# Fitting a minibinder to a rubrerythrin family protein

Our target is a bacterial protein of the rubrerythrin family, or possibly one domain of it. The site is a largely helical surface, where aromatic and aliphatic side chains lie among charged ones.

Here is the target: MTEFKGSKTEANLQTAFAGESQARNKYDYFASKAKKEGYEQIAAIFQETALNEKEHAKLWFKHLQGGSIHDTADNLRQAYEGE

And here is our starting point, a helical minibinder of 94 residues: MEEKLEEFLESYEKVLKRLKGALKELKKRPVSKETKKDMEEMLEDVEEDIKTKKKMIKYLKENDYEDLEETAKEQLKEAKEIKKVFKELLAASS

The two are predicted to dock like this:
Amino acid sequence: MTEFKGSKTEANLQTAFAGESQARNKYDYFASKAKKEGYEQIAAIFQETALNEKEHAKLWFKHLQGGSIHDTADNLRQAYEGE
Amino acid sequence: MEEKLEEFLESYEKVLKRLKGALKELKKRPVSKETKKDMEEMLEDVEEDIKTKKKMIKYLKENDYEDLEETAKEQLKEAKEIKKVFKELLAASS
Repeated sequence: MTEFKGSKTEANLQTAFAGESQARNKYDYFASKAKKEGYEQIAAIFQETALNEKEHAKLWFKHLQGGSIHDTADNLRQAYEGE
Repeated sequence: MEEKLEEFLESYEKVLKRLKGALKELKKRPVSKETKKDMEEMLEDVEEDIKTKKKMIKYLKENDYEDLEETAKEQLKEAKEIKKVFKELLAASS
């Protein structure tokens, strides 16, 4: 039986979500460099790829916040903490 | 469900359309060494995202989160196609 809260999968997702703000800045910088060099379509690919991944991760994270995965982990934490 | 699939397909089609234009740009002249390195880094990030999504799908399946499992599978499918896009760009840049 694998619990999501405290799991490697949760840690990977939380790290990916936090890193998306940093990655977006990085990908915007990649796009800016490519655009200055005359590669308009390559620049657009950098930006659109980052936005697509971010939007899909945001939808996934929203379900985690309000979904059954979160409830299961919270129930176990409450029993352990006596809260 | 149909609305989320439609949005996914539109995002993917937009990236595919950009790929054709990018290949035309590369035929005119090769990208700089710096831009090629940036594309390699993006490919590495996408490959790591694929690994993360596969692990997440396994967890969701093992815990019977069927709707979330389906969502993660659609996102994995998109990530695999984006990986192909960057592989094609890099191949054309060599």

Every structure and change in binding we discuss is a model's prediction, not a measurement. Each design mutates the best binder so far, which we call the working design.

## 1. E62N

We begin on the binder's third helix, where E62 only grazes target T2. With E62N, predicted binding is about the same. The asparagine finds no lasting partner, suggesting that this edge position contributes little, and we keep the starting sequence.

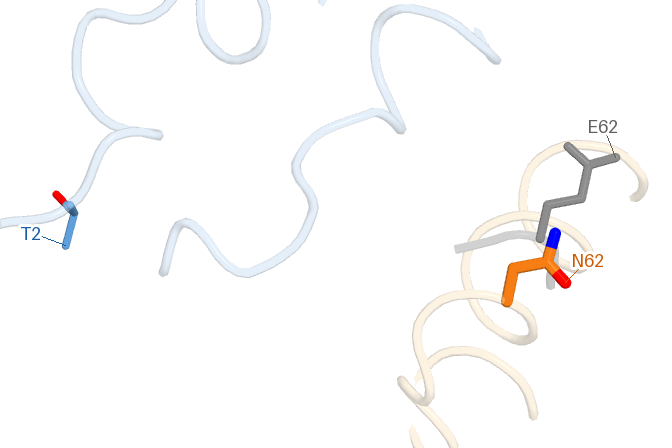
E62N beside target T2, with the old side chain gray, the new one orange and the target blue. Only one of the repeated predictions is pictured each time, with dashes for its possible hydrogen bonds; the text goes by what most predictions agree on, which may be fewer bonds.

## 2. T35R/M56Y

On the same helix, T35 hydrogen-bonds to target E37, while M56 rests against target T9, L13 and W60. T35R/M56Y is a far poorer predicted binder, and the model cannot place it reliably. Either larger side chain might crowd the interface, but we cannot separate their effects.

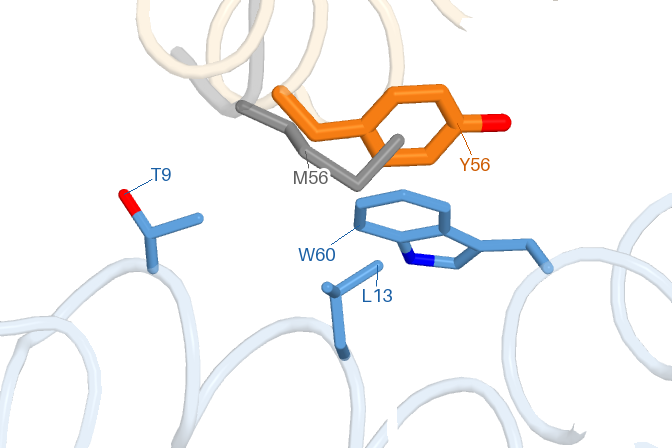
M56Y laid onto the earlier design's pose, with target T9, L13 and W60.

## 3. D45A/F86S

Binder D45 forms a salt bridge with target K26 and a hydrogen bond with target Y27. F86, on the fourth helix, covers target I45 and F46. The calculation disfavors D45A/F86S. No dependable pose emerges, though losing the carboxylate, the hydrophobic ring or both is a plausible cause.

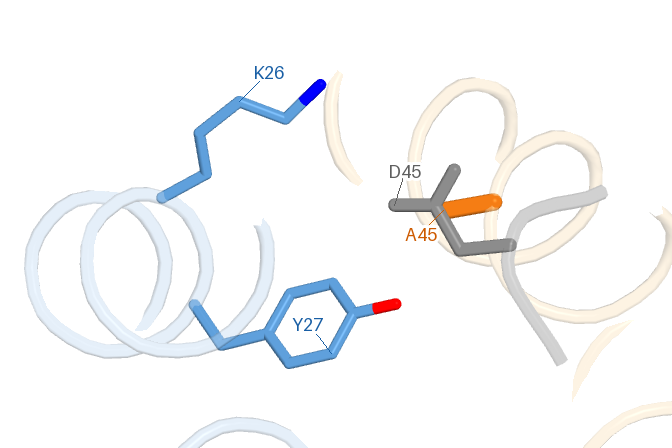
D45A with target K26 and Y27.

## 4. F8M/P30M

F8, in the binder's first helix, has no regular target contact, while loop residue P30 hydrogen-bonds through its backbone to target Y39. When both become methionine, predicted binding is weaker. The placement is uncertain, so contacts offer no explanation; perhaps the binder's own packing or loop shape suffers.

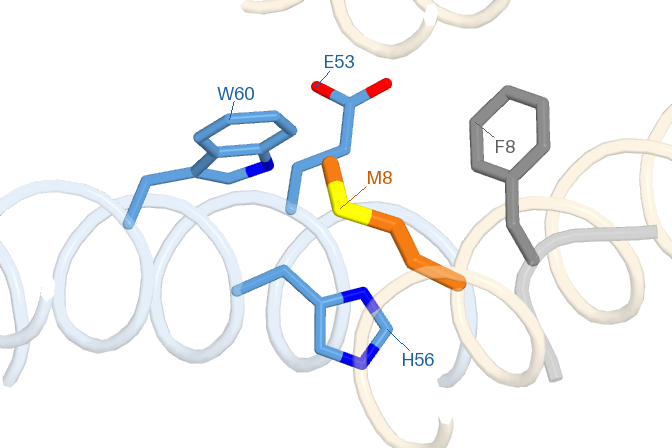
F8M with target E53, H56 and W60.

## 5. Y59F/Y65M

Now consider two binder tyrosines: Y59, on the third helix, lies against target F4 and T9, and Y65, in a loop, brushes target S68 and I69. Y59F/Y65M leaves the modelled interaction essentially unchanged. F59 keeps the same partners and M65 meets target I69, so neither hydroxyl seems essential.

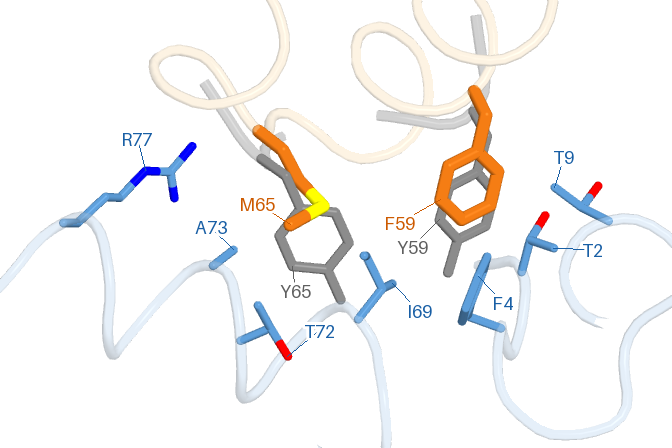
Y59F/Y65M with target residues including F4, T9 and I69.

## 6. T35F/D38Y

Here aromatic rings replace binder T35, the partner of target E37, and D38, which touches target F30 and pairs with target K33. The result is a poorer predicted binder, with no trustworthy pose. Added bulk or lost polar bonds could be responsible, at either position.

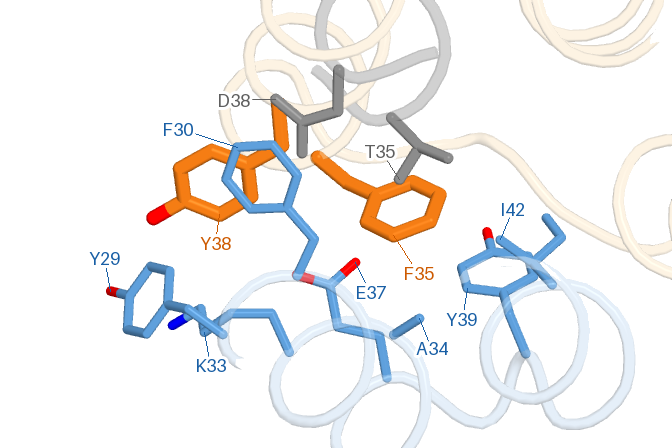
T35F/D38Y with target residues including F30, K33 and E37.

## 7. T35I

What if binder T35 alone changes, giving up its hydrogen bond to target E37 to become isoleucine? The calculation has no real preference. I35 nestles against target K33, A34 and E37, so packing may compensate for the bond. The working design is still our starting sequence.

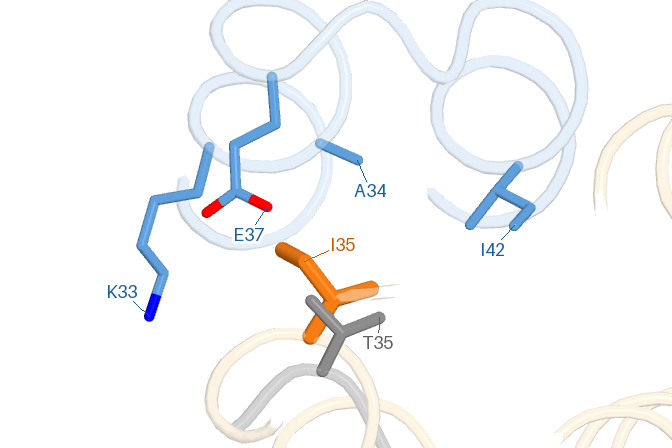
T35I with target K33, A34, E37 and I42.

## 8. E25Y

On the binder's second helix, E25 touches target Y39 and Q41 and hydrogen-bonds to the backbone of target E40, Q41 and I42. With E25Y, the modelled interaction gets weaker. The new pose is unresolved, but a carboxylate can accept bonds from neighboring backbone amides in a way tyrosine probably cannot reproduce.

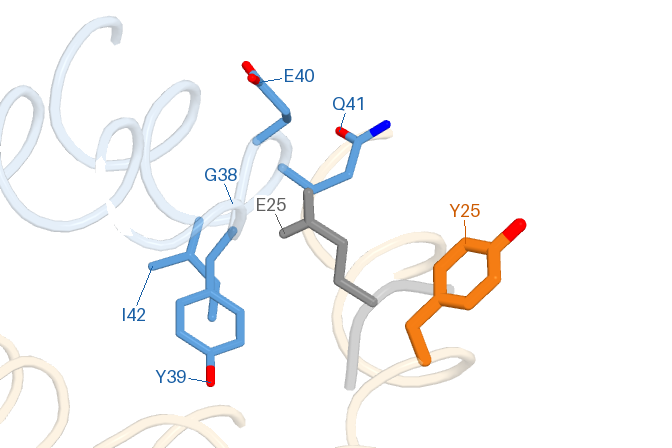
E25Y with the target stretch from G38 to I42.

## 9. Y65L/E78Q

Binder Y65 skims target S68 and I69, and E78, on the fourth helix, hydrogen-bonds to target H56. Predicted binding holds steady with Y65L/E78Q, which we set aside. L65 just reaches target I69, while Q78 preserves the histidine bond, suggesting that it needs no negative charge.

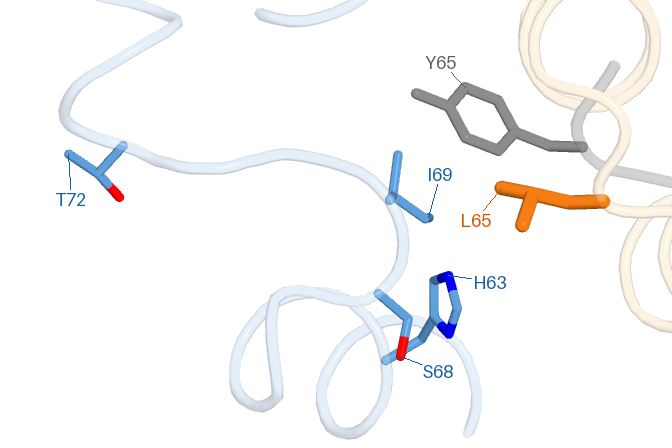
Y65L with target H63, S68, I69 and T72.

## 10. Y59D

Next, a small, charged aspartate replaces binder Y59, the ring lying against target F4 and T9. Predicted binding is far stronger, and this becomes the working design.

D59 hydrogen-bonds to target T9, and the surroundings rearrange. Binder Y65 settles onto target F4 and T9, binder T71 takes over from L60 against target W60, and binder E34 loses its salt bridge to target K33. Since the design with phenylalanine here changed little, removing the ring may be what lets this end seat better.

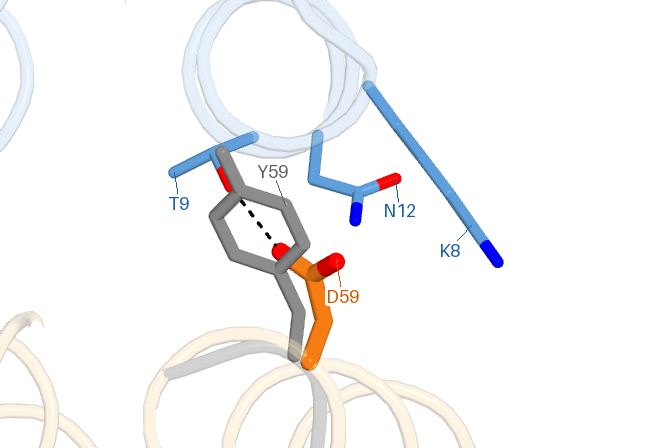
Y59D with target K8, T9 and N12, the old binder laid onto the new pose.

## 11. M39F

M39, on the binder's third helix, leans on target F46. M39F is neither a better nor a poorer predicted binder, so methionine stays. The ring reaches target I42 as well as F46; this hydrophobic patch apparently has room for it without rewarding it.

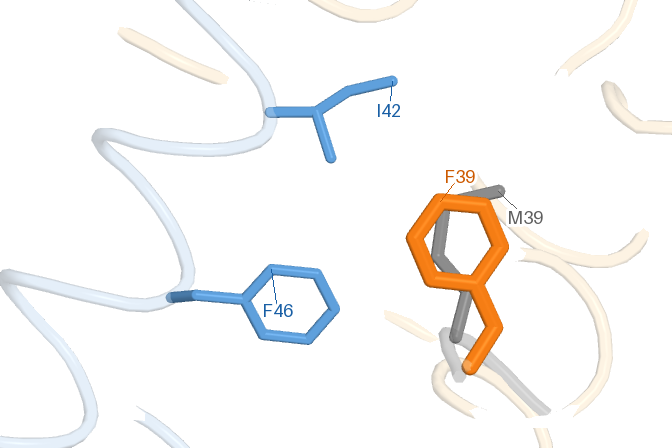
M39F with target I42 and F46.

## 12. M56Q/L89A

Binder M56 now sits against target A16 and W60, while L89, on the fourth helix, lightly touches target I45. M56Q/L89A is strongly disfavored by the calculation. Q56 makes only glancing contacts, and A89 has no consistent partner. A polar amide probably suits the greasy surface around target W60 poorly, although shortening L89 may also matter.

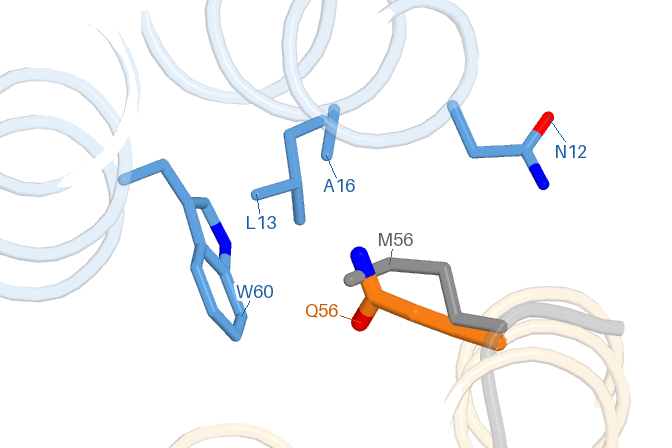
M56Q with target N12, L13, A16 and W60.

## 13. Y65R/F86W

Binder Y65 lies on target F4 and T9, and F86 on target I45 and F46. With Y65R/F86W, predicted binding hardly moves, and neither mutation is kept. W86 retains the packing and adds a hydrogen bond to target T49, while R65 scarcely reaches target F4. The effects may cancel, or both may be small.

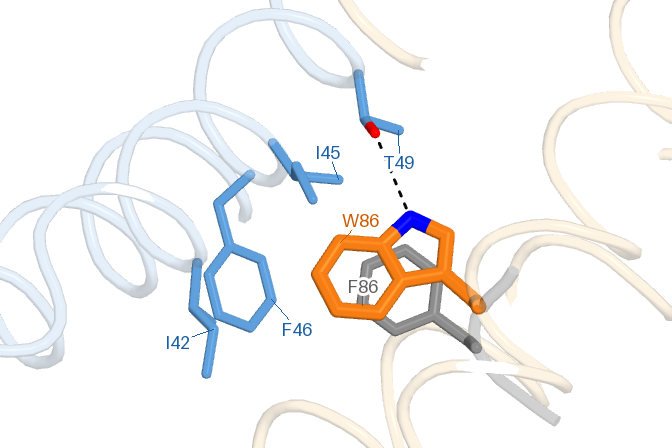
F86W with target I42, I45, F46 and T49.

## 14. R29Y/I82S

Binder loop residue R29 hydrogen-bonds to target Y39 and the backbone of target E37; I82, on the fourth helix, grazes target T49 and N52. R29Y/I82S is an equally good predicted binder, so the working design stands. Y29 engages the same partners and S82 loses only marginal contacts, which probably explains the tolerance.

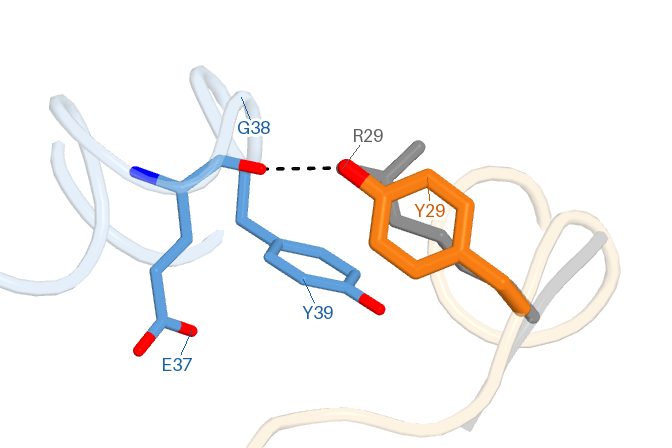
R29Y with target E37, G38 and Y39.

## 15. V15I/M42V

V15, on the binder's second helix, lacks a steady partner, while M42, on the third, contacts target Y27, F46 and T49. The modelled interaction gets stronger with V15I/M42V, and we carry both forward.

V42 fits among target Y27, F30 and F46, and I15 just reaches target E48. Binder M39 and L89 also gain packing against target I42 and I45, respectively. Compact valine may let the helices sit closer, but neither mutation is tested alone.

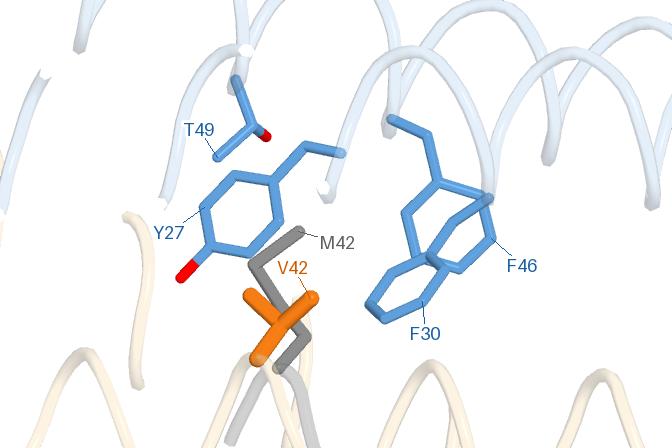
M42V with target Y27, F30, F46 and T49.

## 16. D59M/F86W

Binder D59 hydrogen-bonds to target T9, and F86 still covers target I45 and F46. D59M/F86W gives much the same predicted binding and is not adopted. M59 touches target T9 and N12, and W86 again bonds to target T49. Unless tryptophan masks a loss, avoiding a ring at position 59 seems more important than having a charge.

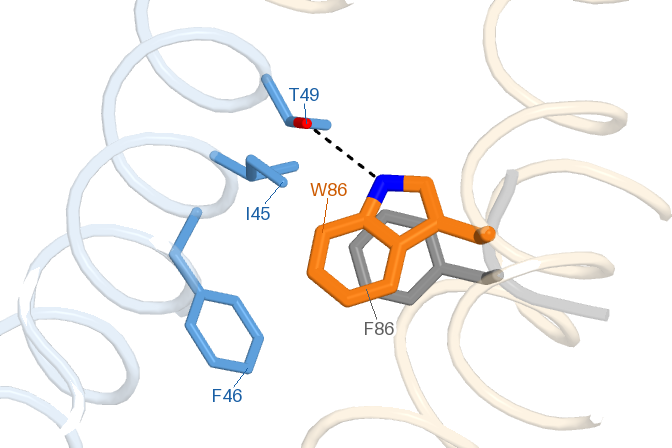
F86W with target I45, F46 and T49.

## 17. A22G/T35I

A22, on the binder's second helix, rests on target Q41 and I42, and binder T35 bonds to target E37. The calculation favors A22G/T35I, making it the working design.

G22 touches the target only lightly, while I35 lies against target K33, A34 and E37. Elsewhere, binder S11 bonds to target N52 and binder I15 meets target T49. T35I alone made little difference earlier, so glycine may permit a closer approach, but the background has also changed and the credit remains uncertain.

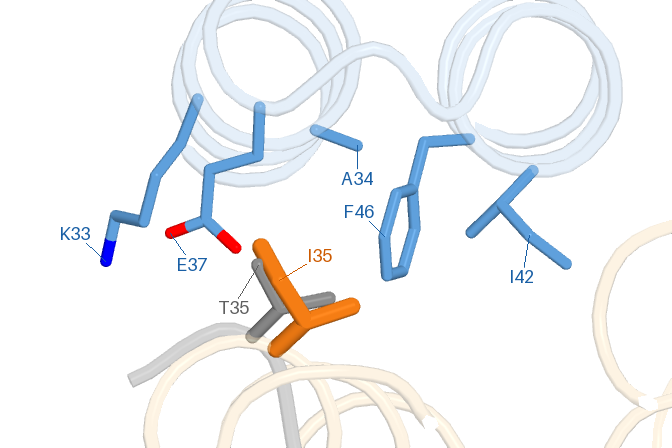
T35I with target K33, A34, E37, I42 and F46.

## What this target wants

The best design overall carries V15I/A22G/T35I/M42V/Y59D and is a far better predicted binder than the start, with a confidently modelled interface.

Its sequence is: MEEKLEEFLESYEKILKRLKGGLKELKKRPVSKEIKKDMEEVLEDVEEDIKTKKKMIKDLKENDYEDLEETAKEQLKEAKEIKKVFKELLAASS

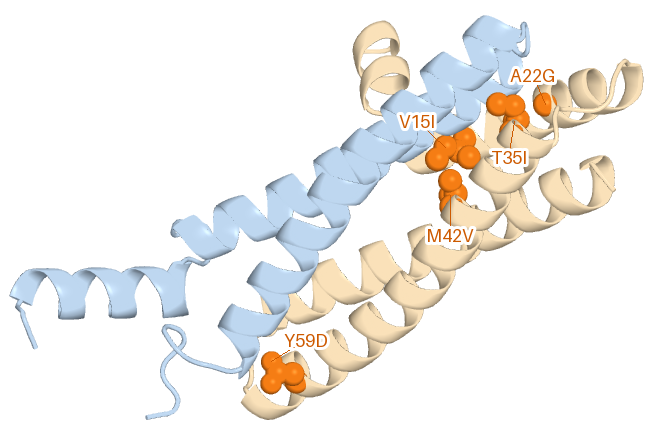
The final complex, with the target pale blue, the binder pale orange and side chains that differ from the start as orange spheres.

The predictions favor a hydrophobic center with modestly sized side chains. Binder M39, V42, F86 and L89 cover the patch formed by target Y27, F30, I42, I45 and F46, while binder M56 lies against target L13, A16 and W60. Isoleucine at 15 with valine at 42, and glycine at 22 with isoleucine at 35, are supported as pairs.

Around that center, they favor well-placed carboxylates: binder E25 against the target backbone from E40 to I42, D38 beside target K33, and D45 beside target K26 and Y27. The clearest predicted gain comes from a nonaromatic residue at binder position 59, near target T9. Binder positions 29, 62, 65, 78 and 82 appear more forgiving.

The predictions argue against tyrosine at binder position 25. With less certainty, because these mutations come in pairs, they also discourage arginine or phenylalanine at 35, glutamine or tyrosine at 56, removing the acids at 38 and 45, methionines at 8 and 30, and shrinking the hydrophobic side chains at 86 and 89.